Q: A tryptophan sits on one strand of this site, beside loops rich in proline and aromatic residues. The target is a DUF4367 domain-containing protein from Caulobacteraceae, possibly just one domain of it: MAAPVAAPPAPPIALNATALAALPFTVVLPAGFQVTSGRPGPDFSVYTVRRGTQPFVMIYTGPASQFPIYSGEIVQAAGRASVVTVEGNQRRAVEHLFQRSTSPGEVHIWVSSLDGADRQIAEQIAQSVDVR

The starting design is a helical minibinder of 77 residues: HPRIRFPLPIYLRNARWAKEYDPERGAALERIARRIDAVVREYNRARDPARLRALVREINALLKENREILVEVVFLP

How does it sit on the target?

A: Its first helix lies against the target's Arg39 to Asp43 loop and Gln66, while its third reaches Phe44, Val46, Phe67 and that tryptophan, Trp110. Every structure and effect described here is computed from a model of the interface, and none is measured.

Q: The first round changes the binder with R13E and Y21T. Is this variant a poorer binder than the starting design?

A: Yes, it is predicted to be poorer. Binder Arg13 forms a salt bridge with target Asp43, whereas glutamate, sharing that residue's charge, finds no steady partner. Thr21 still rests against target Arg39, but the binder's Asn14 and Leu70 lose touch with target Gln66. Either change could be responsible, and both are dropped.

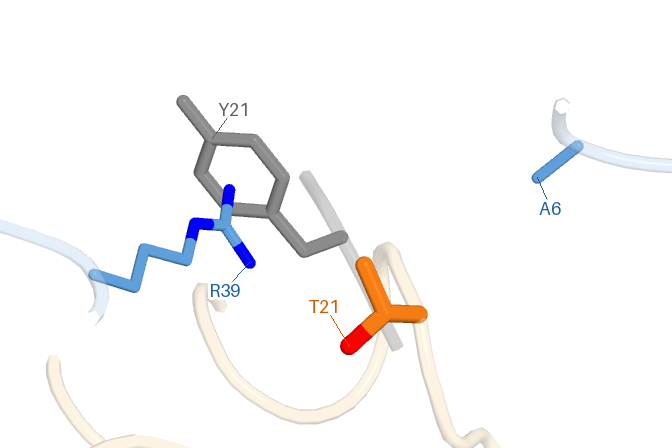
Y21T beside target Arg39, with the old side chain gray, the new one orange and target residues blue. These views use one predicted model apiece and draw its polar contacts as dashes; the discussion ignores those that don't recur across predictions.

Q: What is the likely consequence of R67T for target engagement?

A: Probably stronger engagement. Binder Arg67, on the third helix, lies against target Phe67 and Trp110 and pairs with Glu95. Threonine gives up the salt bridge but keeps Trp110, reaches Ile69 and hydrogen-bonds to Gln66 through both backbone and side chain. The first helix trades hydrogen bonds at Gln66 for packing on target Pro40, Pro63 and Ala64, so the shorter residue may let the binder settle differently. This becomes the best design so far.

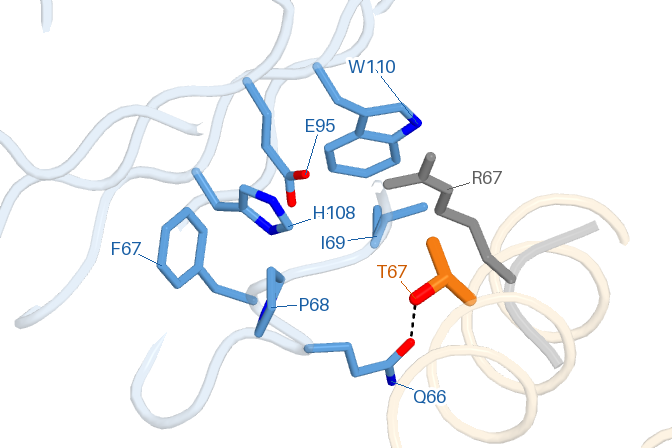
R67T with target Gln66, Ile69, Glu95 and Trp110.

Q: Compare the R13I and L70K variant with the best design so far. Which binds more tightly?

A: The best design so far, by a wide predicted margin, and the variant has no reliable placement. Isoleucine cannot make binder Arg13's salt bridge to target Asp43, and lysine puts a charge where binder Leu70 meets target Phe44. Burying a charge is usually costly, though the two effects cannot be separated here.

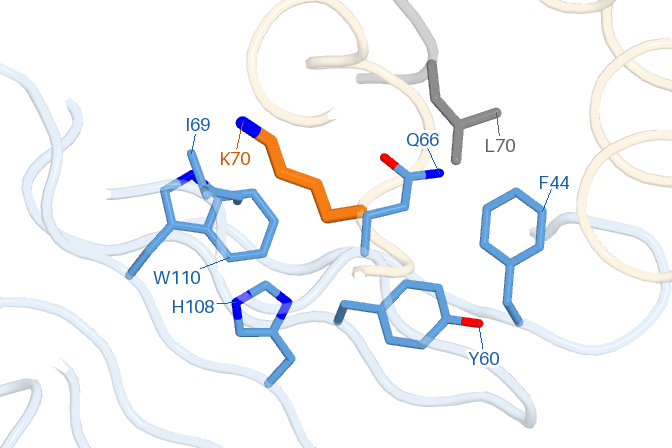
L70K laid onto the earlier pose, near target Phe44, Tyr60 and Gln66.

Q: Do Y21P and N60W make a poorer binder?

A: Yes, according to the prediction. Binder Tyr21 leans on target Arg39, which proline only grazes, and proline may also disturb the first helix. On the third helix, Trp60 gets no more purchase on target Pro68 than asparagine does. Neither change is kept.

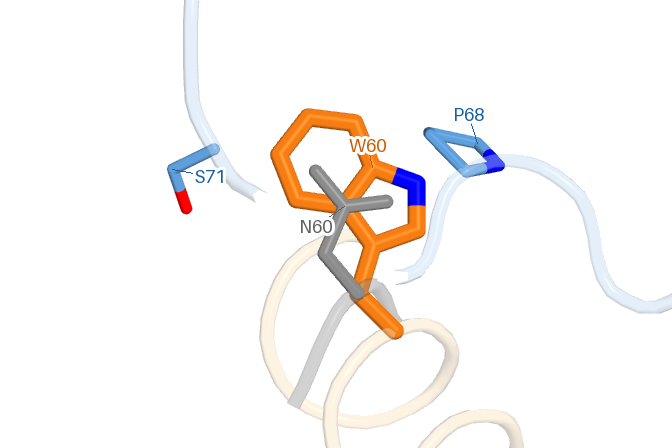
N60W near target Pro68 and Ser71.

Q: What should V74I do to engagement?

A: Probably weaken it. Binder Val74, near the end of the third helix, nestles against target Gly38, Phe44 and Val46 and forms a backbone-to-backbone hydrogen bond with Arg39. Isoleucine keeps all this and adds target Phe67, yet distant contacts with Pro63, Gln66 and Ile69 disappear. The extra carbon may shift the binder out of a snug fit, and valine stays.

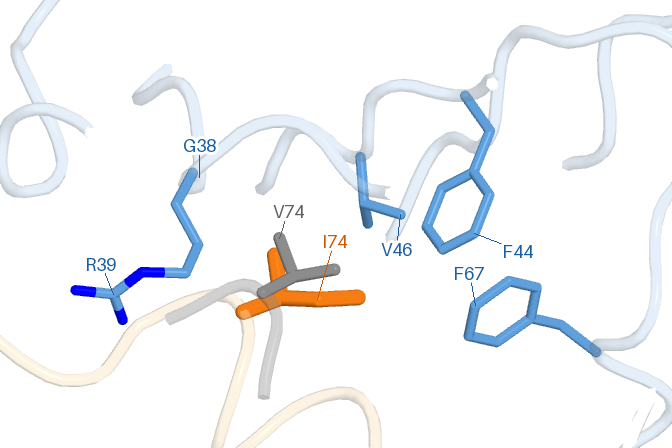
V74I among target Gly38, Arg39, Phe44, Val46 and Phe67.

Q: Which binds more tightly, a variant with V74Y and F75N or the best design so far?

A: The best design so far is predicted to bind far more tightly. The variant cannot be placed with confidence. Tyrosine is plausibly too large for binder Val74's niche, while asparagine removes the ring that binder Phe75 lays on target Ser37, Gly38 and Val46. This round alone cannot divide the blame.

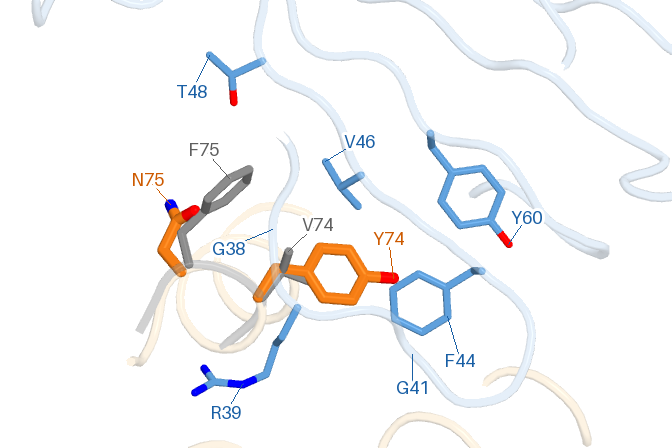
V74Y and F75N laid onto the earlier pose, near target Gly38, Phe44, Val46 and Thr48.

Q: Is the L76W variant a poorer binder?

A: Yes, much poorer in the model. Binder Leu76, in the tail after the third helix, hydrogen-bonds through its backbone to target Arg39. Tryptophan loses that bond and merely brushes Arg39 and Arg50, while binder Val71 comes away from target Trp110. The bulky ring seems to displace the tail, so leucine remains.

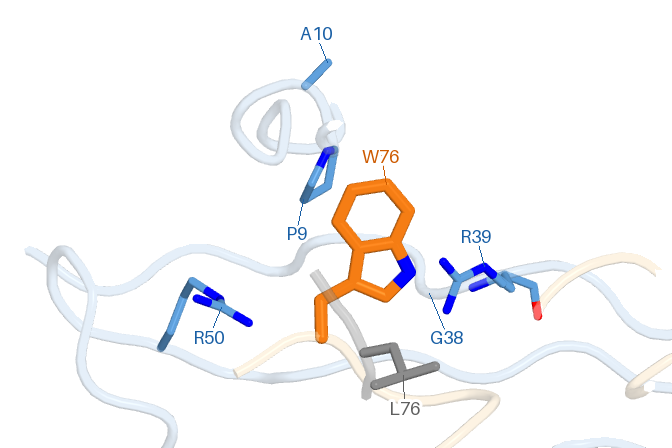
L76W near target Arg39 and Arg50, with the old binder laid onto the new pose.

Q: Predict the consequence of V73M with F75M.

A: Probably far weaker engagement, with no dependable arrangement of the complex. Binder Val73 offers a backbone hydrogen bond to target Arg39, and binder Phe75 covers target Gly38 and Val46. Methionine has the same backbone and is also hydrophobic, so the contacts do not readily explain a loss this large.

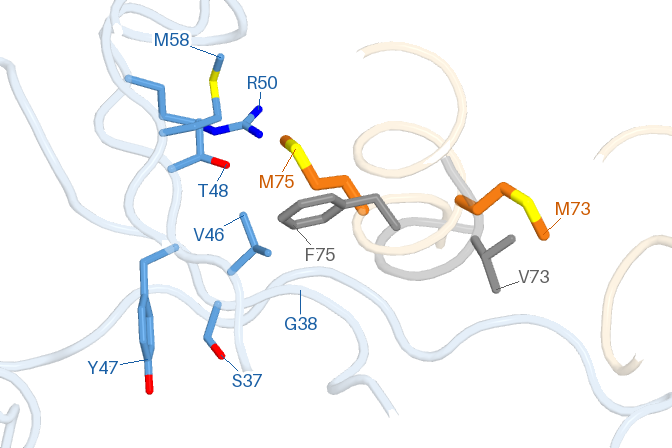
V73M and F75M near target Ser37, Gly38, Val46 and Thr48.

Q: How does Y21W with L70F compare with the best design so far?

A: Its predicted binding is much weaker. Binder Trp21 still meets target Arg39 and binder Phe70 still meets target Phe44, but the binder's Ile10, Asn14 and Leu63 lose their contacts with target Pro63, Phe44 and Gln66, respectively. Binder Phe75 finds new partners, including target Trp110. One or both larger rings may tilt the helices, and neither is retained.

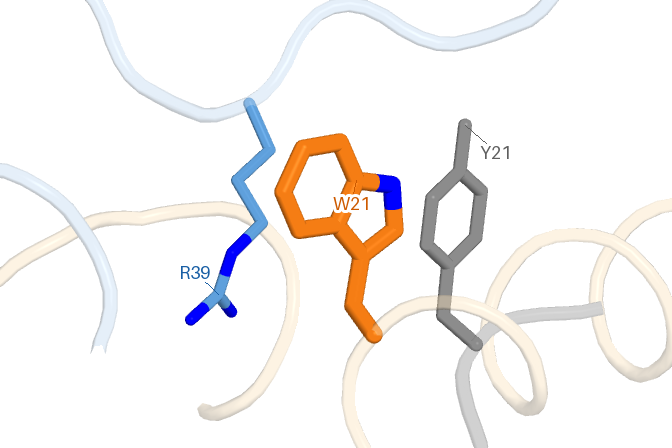
Y21W beside target Arg39.

Q: Do N14R and F75N give a poorer binder?

A: No, the prediction is a better one. Binder Asn14, on the first helix, rests against target Phe44. Arginine keeps that contact and extends to hydrogen-bond with target Tyr60 and the backbone of Pro63 and Ala64, a good use of its long chain and several donors. Binder Tyr11 also gains a bond to the Ala64 backbone. Asn75 hardly meets the target, so the phenylalanine is dispensable in this setting. The contacts point toward Arg14, but the changes arrive together and both are carried forward.

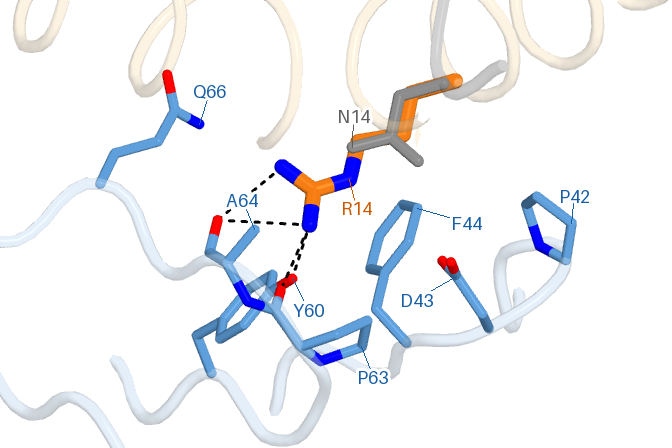
N14R with target Phe44, Tyr60, Pro63 and Ala64.

Q: What follows for engagement from I4L and R13E?

A: Probably no change. Leucine covers target Ile69 as isoleucine does from the binder's opening loop. Binder Glu13 gives up the salt bridge to target Asp43 and just skims Pro42, which suggests that this design does not depend on that bridge. The best design so far stands.

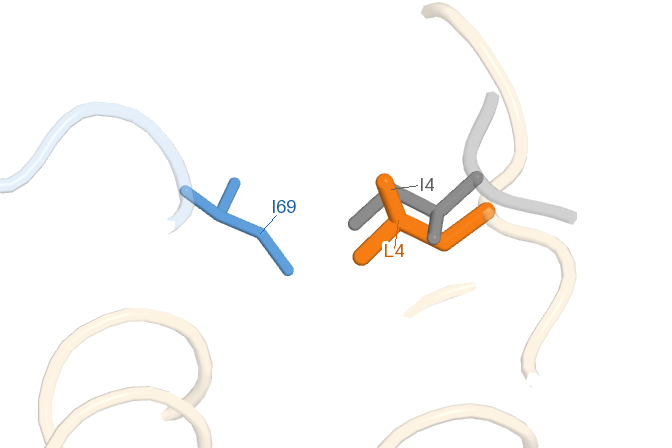
I4L against target Ile69.

Q: Which holds the target more tightly, the R14H variant or the best design so far?

A: Neither; they look equivalent in the prediction. Binder His14 loses arginine's hydrogen bonds to target Tyr60, Pro63 and Ala64, but stays on Phe44 and bonds to Asp43 instead. The position appears to accept different polar partners, so arginine's particular network is not essential. Arg14 is retained.

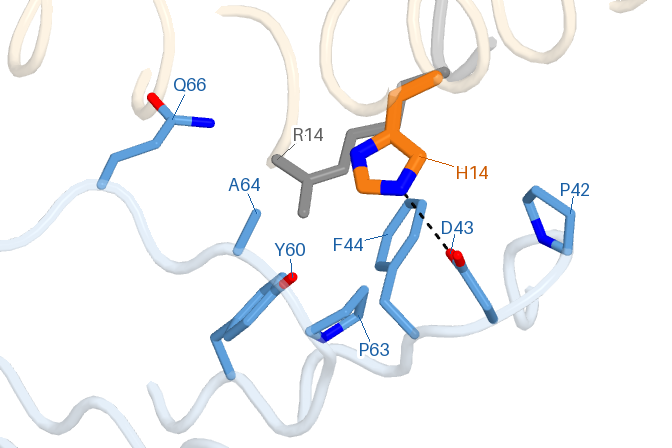
R14H with target Asp43, Phe44, Tyr60, Pro63 and Ala64.

Q: Is a variant with R13S and T67R a poorer binder?

A: No, it is expected to bind better. Binder Arg67 replaces threonine's hydrogen bond to target Gln66 with packing along Gln66, His108 and Trp110, and restores the salt bridge to Glu95. Ser13 gives up target Asp43, but binder Arg14 takes over that salt bridge, and binder Tyr11 gains a bond to target Gln66. Arginine at 67 may suit the remodelled interface better than the starting one, although serine could share the credit. Both changes enter the best design so far.

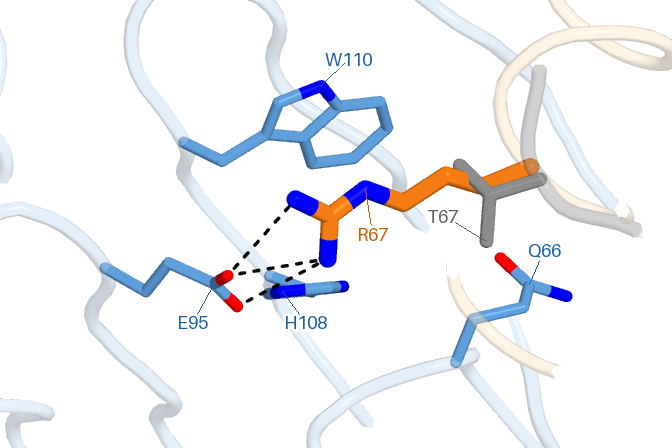
T67R with target Gln66, Glu95, His108 and Trp110.

Q: Predict the effect of R67T together with V71M.

A: Probably much weaker engagement. Binder Thr67 bonds to target Gln66 again but loses Glu95 and His108. Binder Val71 sits on target Met58 and Trp110, and methionine swaps Met58 for Val46. Hydrogen bonds from binder Tyr11 to target Gln66 and from binder Val73 to target Arg39 also vanish. Since threonine helps in an earlier round, the cause may be methionine, the altered surroundings or both.

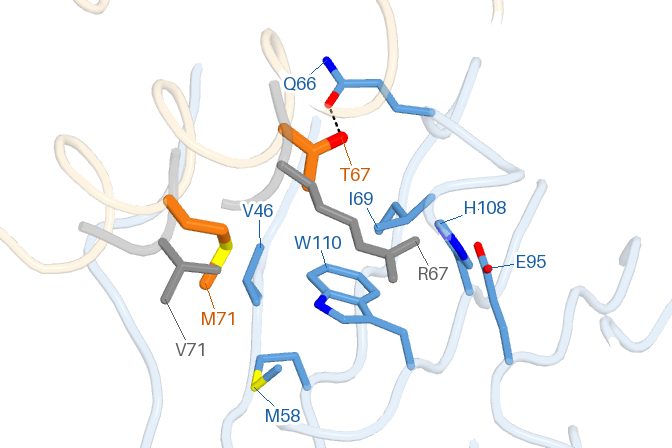
R67T and V71M with target Val46, Met58, Gln66, Glu95 and Trp110.

Q: Does the Y43F variant or the best design so far bind more tightly?

A: Neither has a predicted edge. Binder Tyr43, on the second helix, lies against target Tyr70, and phenylalanine does the same. The hydroxyl seems to add little there, and tyrosine stays.

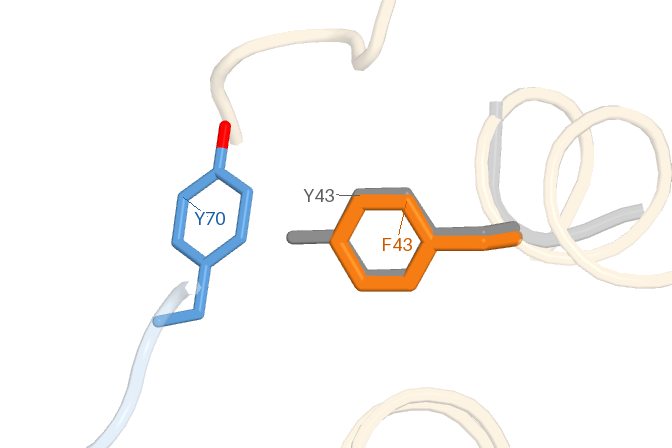
Y43F against target Tyr70.

Q: Is the binder poorer with N60Y and R67F?

A: Yes, far poorer by prediction. Binder Asn60 touches target Pro68 and bonds to the Ile69 backbone; tyrosine leaves that loop to bond with Glu95. Binder Phe67 meets target Tyr60 and Trp110 but cannot form a salt bridge. Binder Tyr11 and Val56 also lose target Gln66 and Ile69, respectively. The two rings together appear to unseat the binder from this loop.

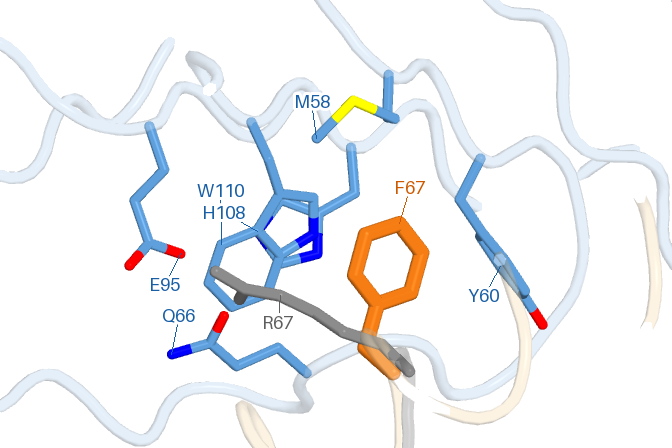
R67F with target Tyr60, Gln66, Glu95 and Trp110.

Q: What does N60D mean for engagement?

A: Probably no difference. Binder Asp60, similar in size to asparagine, keeps target Pro68 and hydrogen-bonds to the backbone of Ile69 and Tyr70, while binder Tyr11 loses a bond to target Gln66. A small polar residue seems adequate with or without charge, and Asn60 remains.

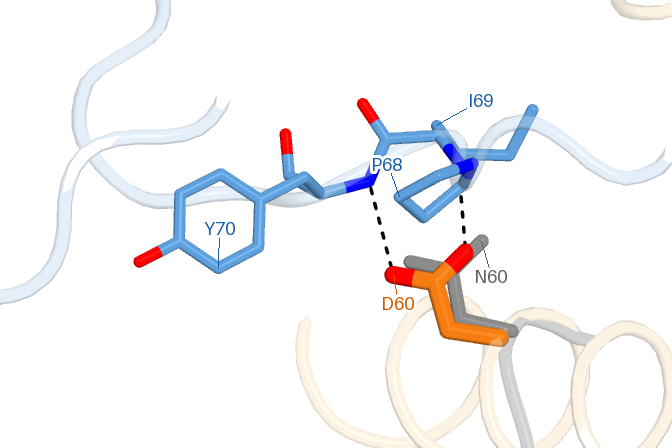
N60D with target Pro68, Ile69 and Tyr70.

Q: Compare Y11H plus L63I with the best design so far. Which binds more tightly?

A: The prediction favors the best design so far. Binder Tyr11 bonds to target Gln66 and to the backbone of Ala64 and Ser65, whereas the shorter histidine holds only Gln66. Binder Arg14 loses its bond to target Ala64 too. Ile63 meets target Gln66 as leucine does, which makes histidine the likelier cause, though it is not tested alone.

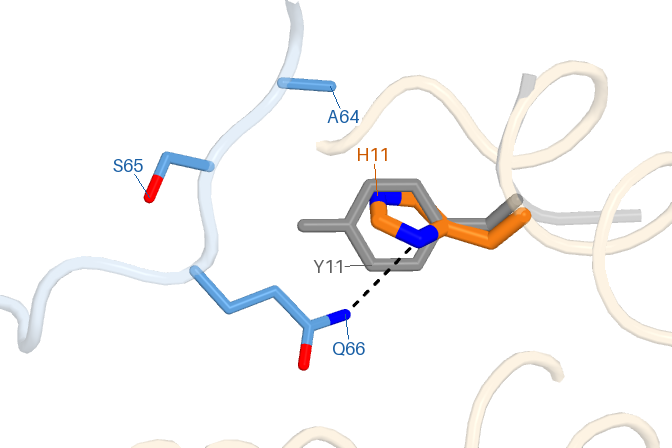
Y11H with target Ala64, Ser65 and Gln66.

Q: Which design is best overall?

A: The one from the R13S and T67R round. It differs from the start by R13S, N14R and F75N, with position 67 back at arginine. It is predicted to bind far better than the starting design, and its modelled interface is confident. Its sequence is: HPRIRFPLPIYLSRARWAKEYDPERGAALERIARRIDAVVREYNRARDPARLRALVREINALLKENREILVEVVNLP

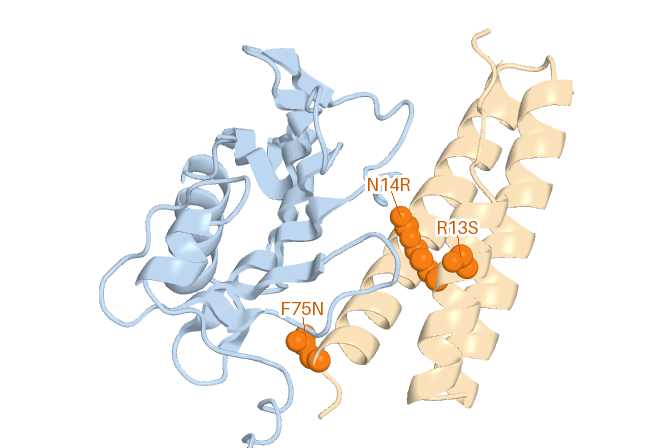
The whole final complex, with the target pale blue, the binder pale orange and side chains that differ from the start as orange spheres.

Q: What does this target want from a binder?

A: The predictions favor close-fitting aliphatic residues late in the third helix: binder Leu70 on target Phe44, Val71 on Met58 and Trp110, and Val74 against Gly38, Phe44 and Val46. The backbone of binder residues 73, 74 and 76 stays within hydrogen-bonding reach of target Arg39.

On the first helix, they favor Tyr11 for the target's Ala64 to Gln66 stretch, arginine or histidine at 14 beside target Phe44 and Asp43, and Trp17 and Tyr21 along the target's Arg39 loop. Binder Arg67 spans target Trp110 and Glu95 in the final design, though threonine does better in the starting context. Binder position 60 suits asparagine or aspartate, with hydrophobic residues at 4 and 43 covering target Ile69 and Tyr70. Binder positions 13 and 75 can do without their original contacts in the later designs.

The main thing to avoid is added bulk. Single enlargements at binder positions 74 and 76 weaken predicted binding, as do paired changes that put rings at 60, 67 or 70, or lysine at 70. A new local contact is worth little if the rest of the interface slips to make room for it.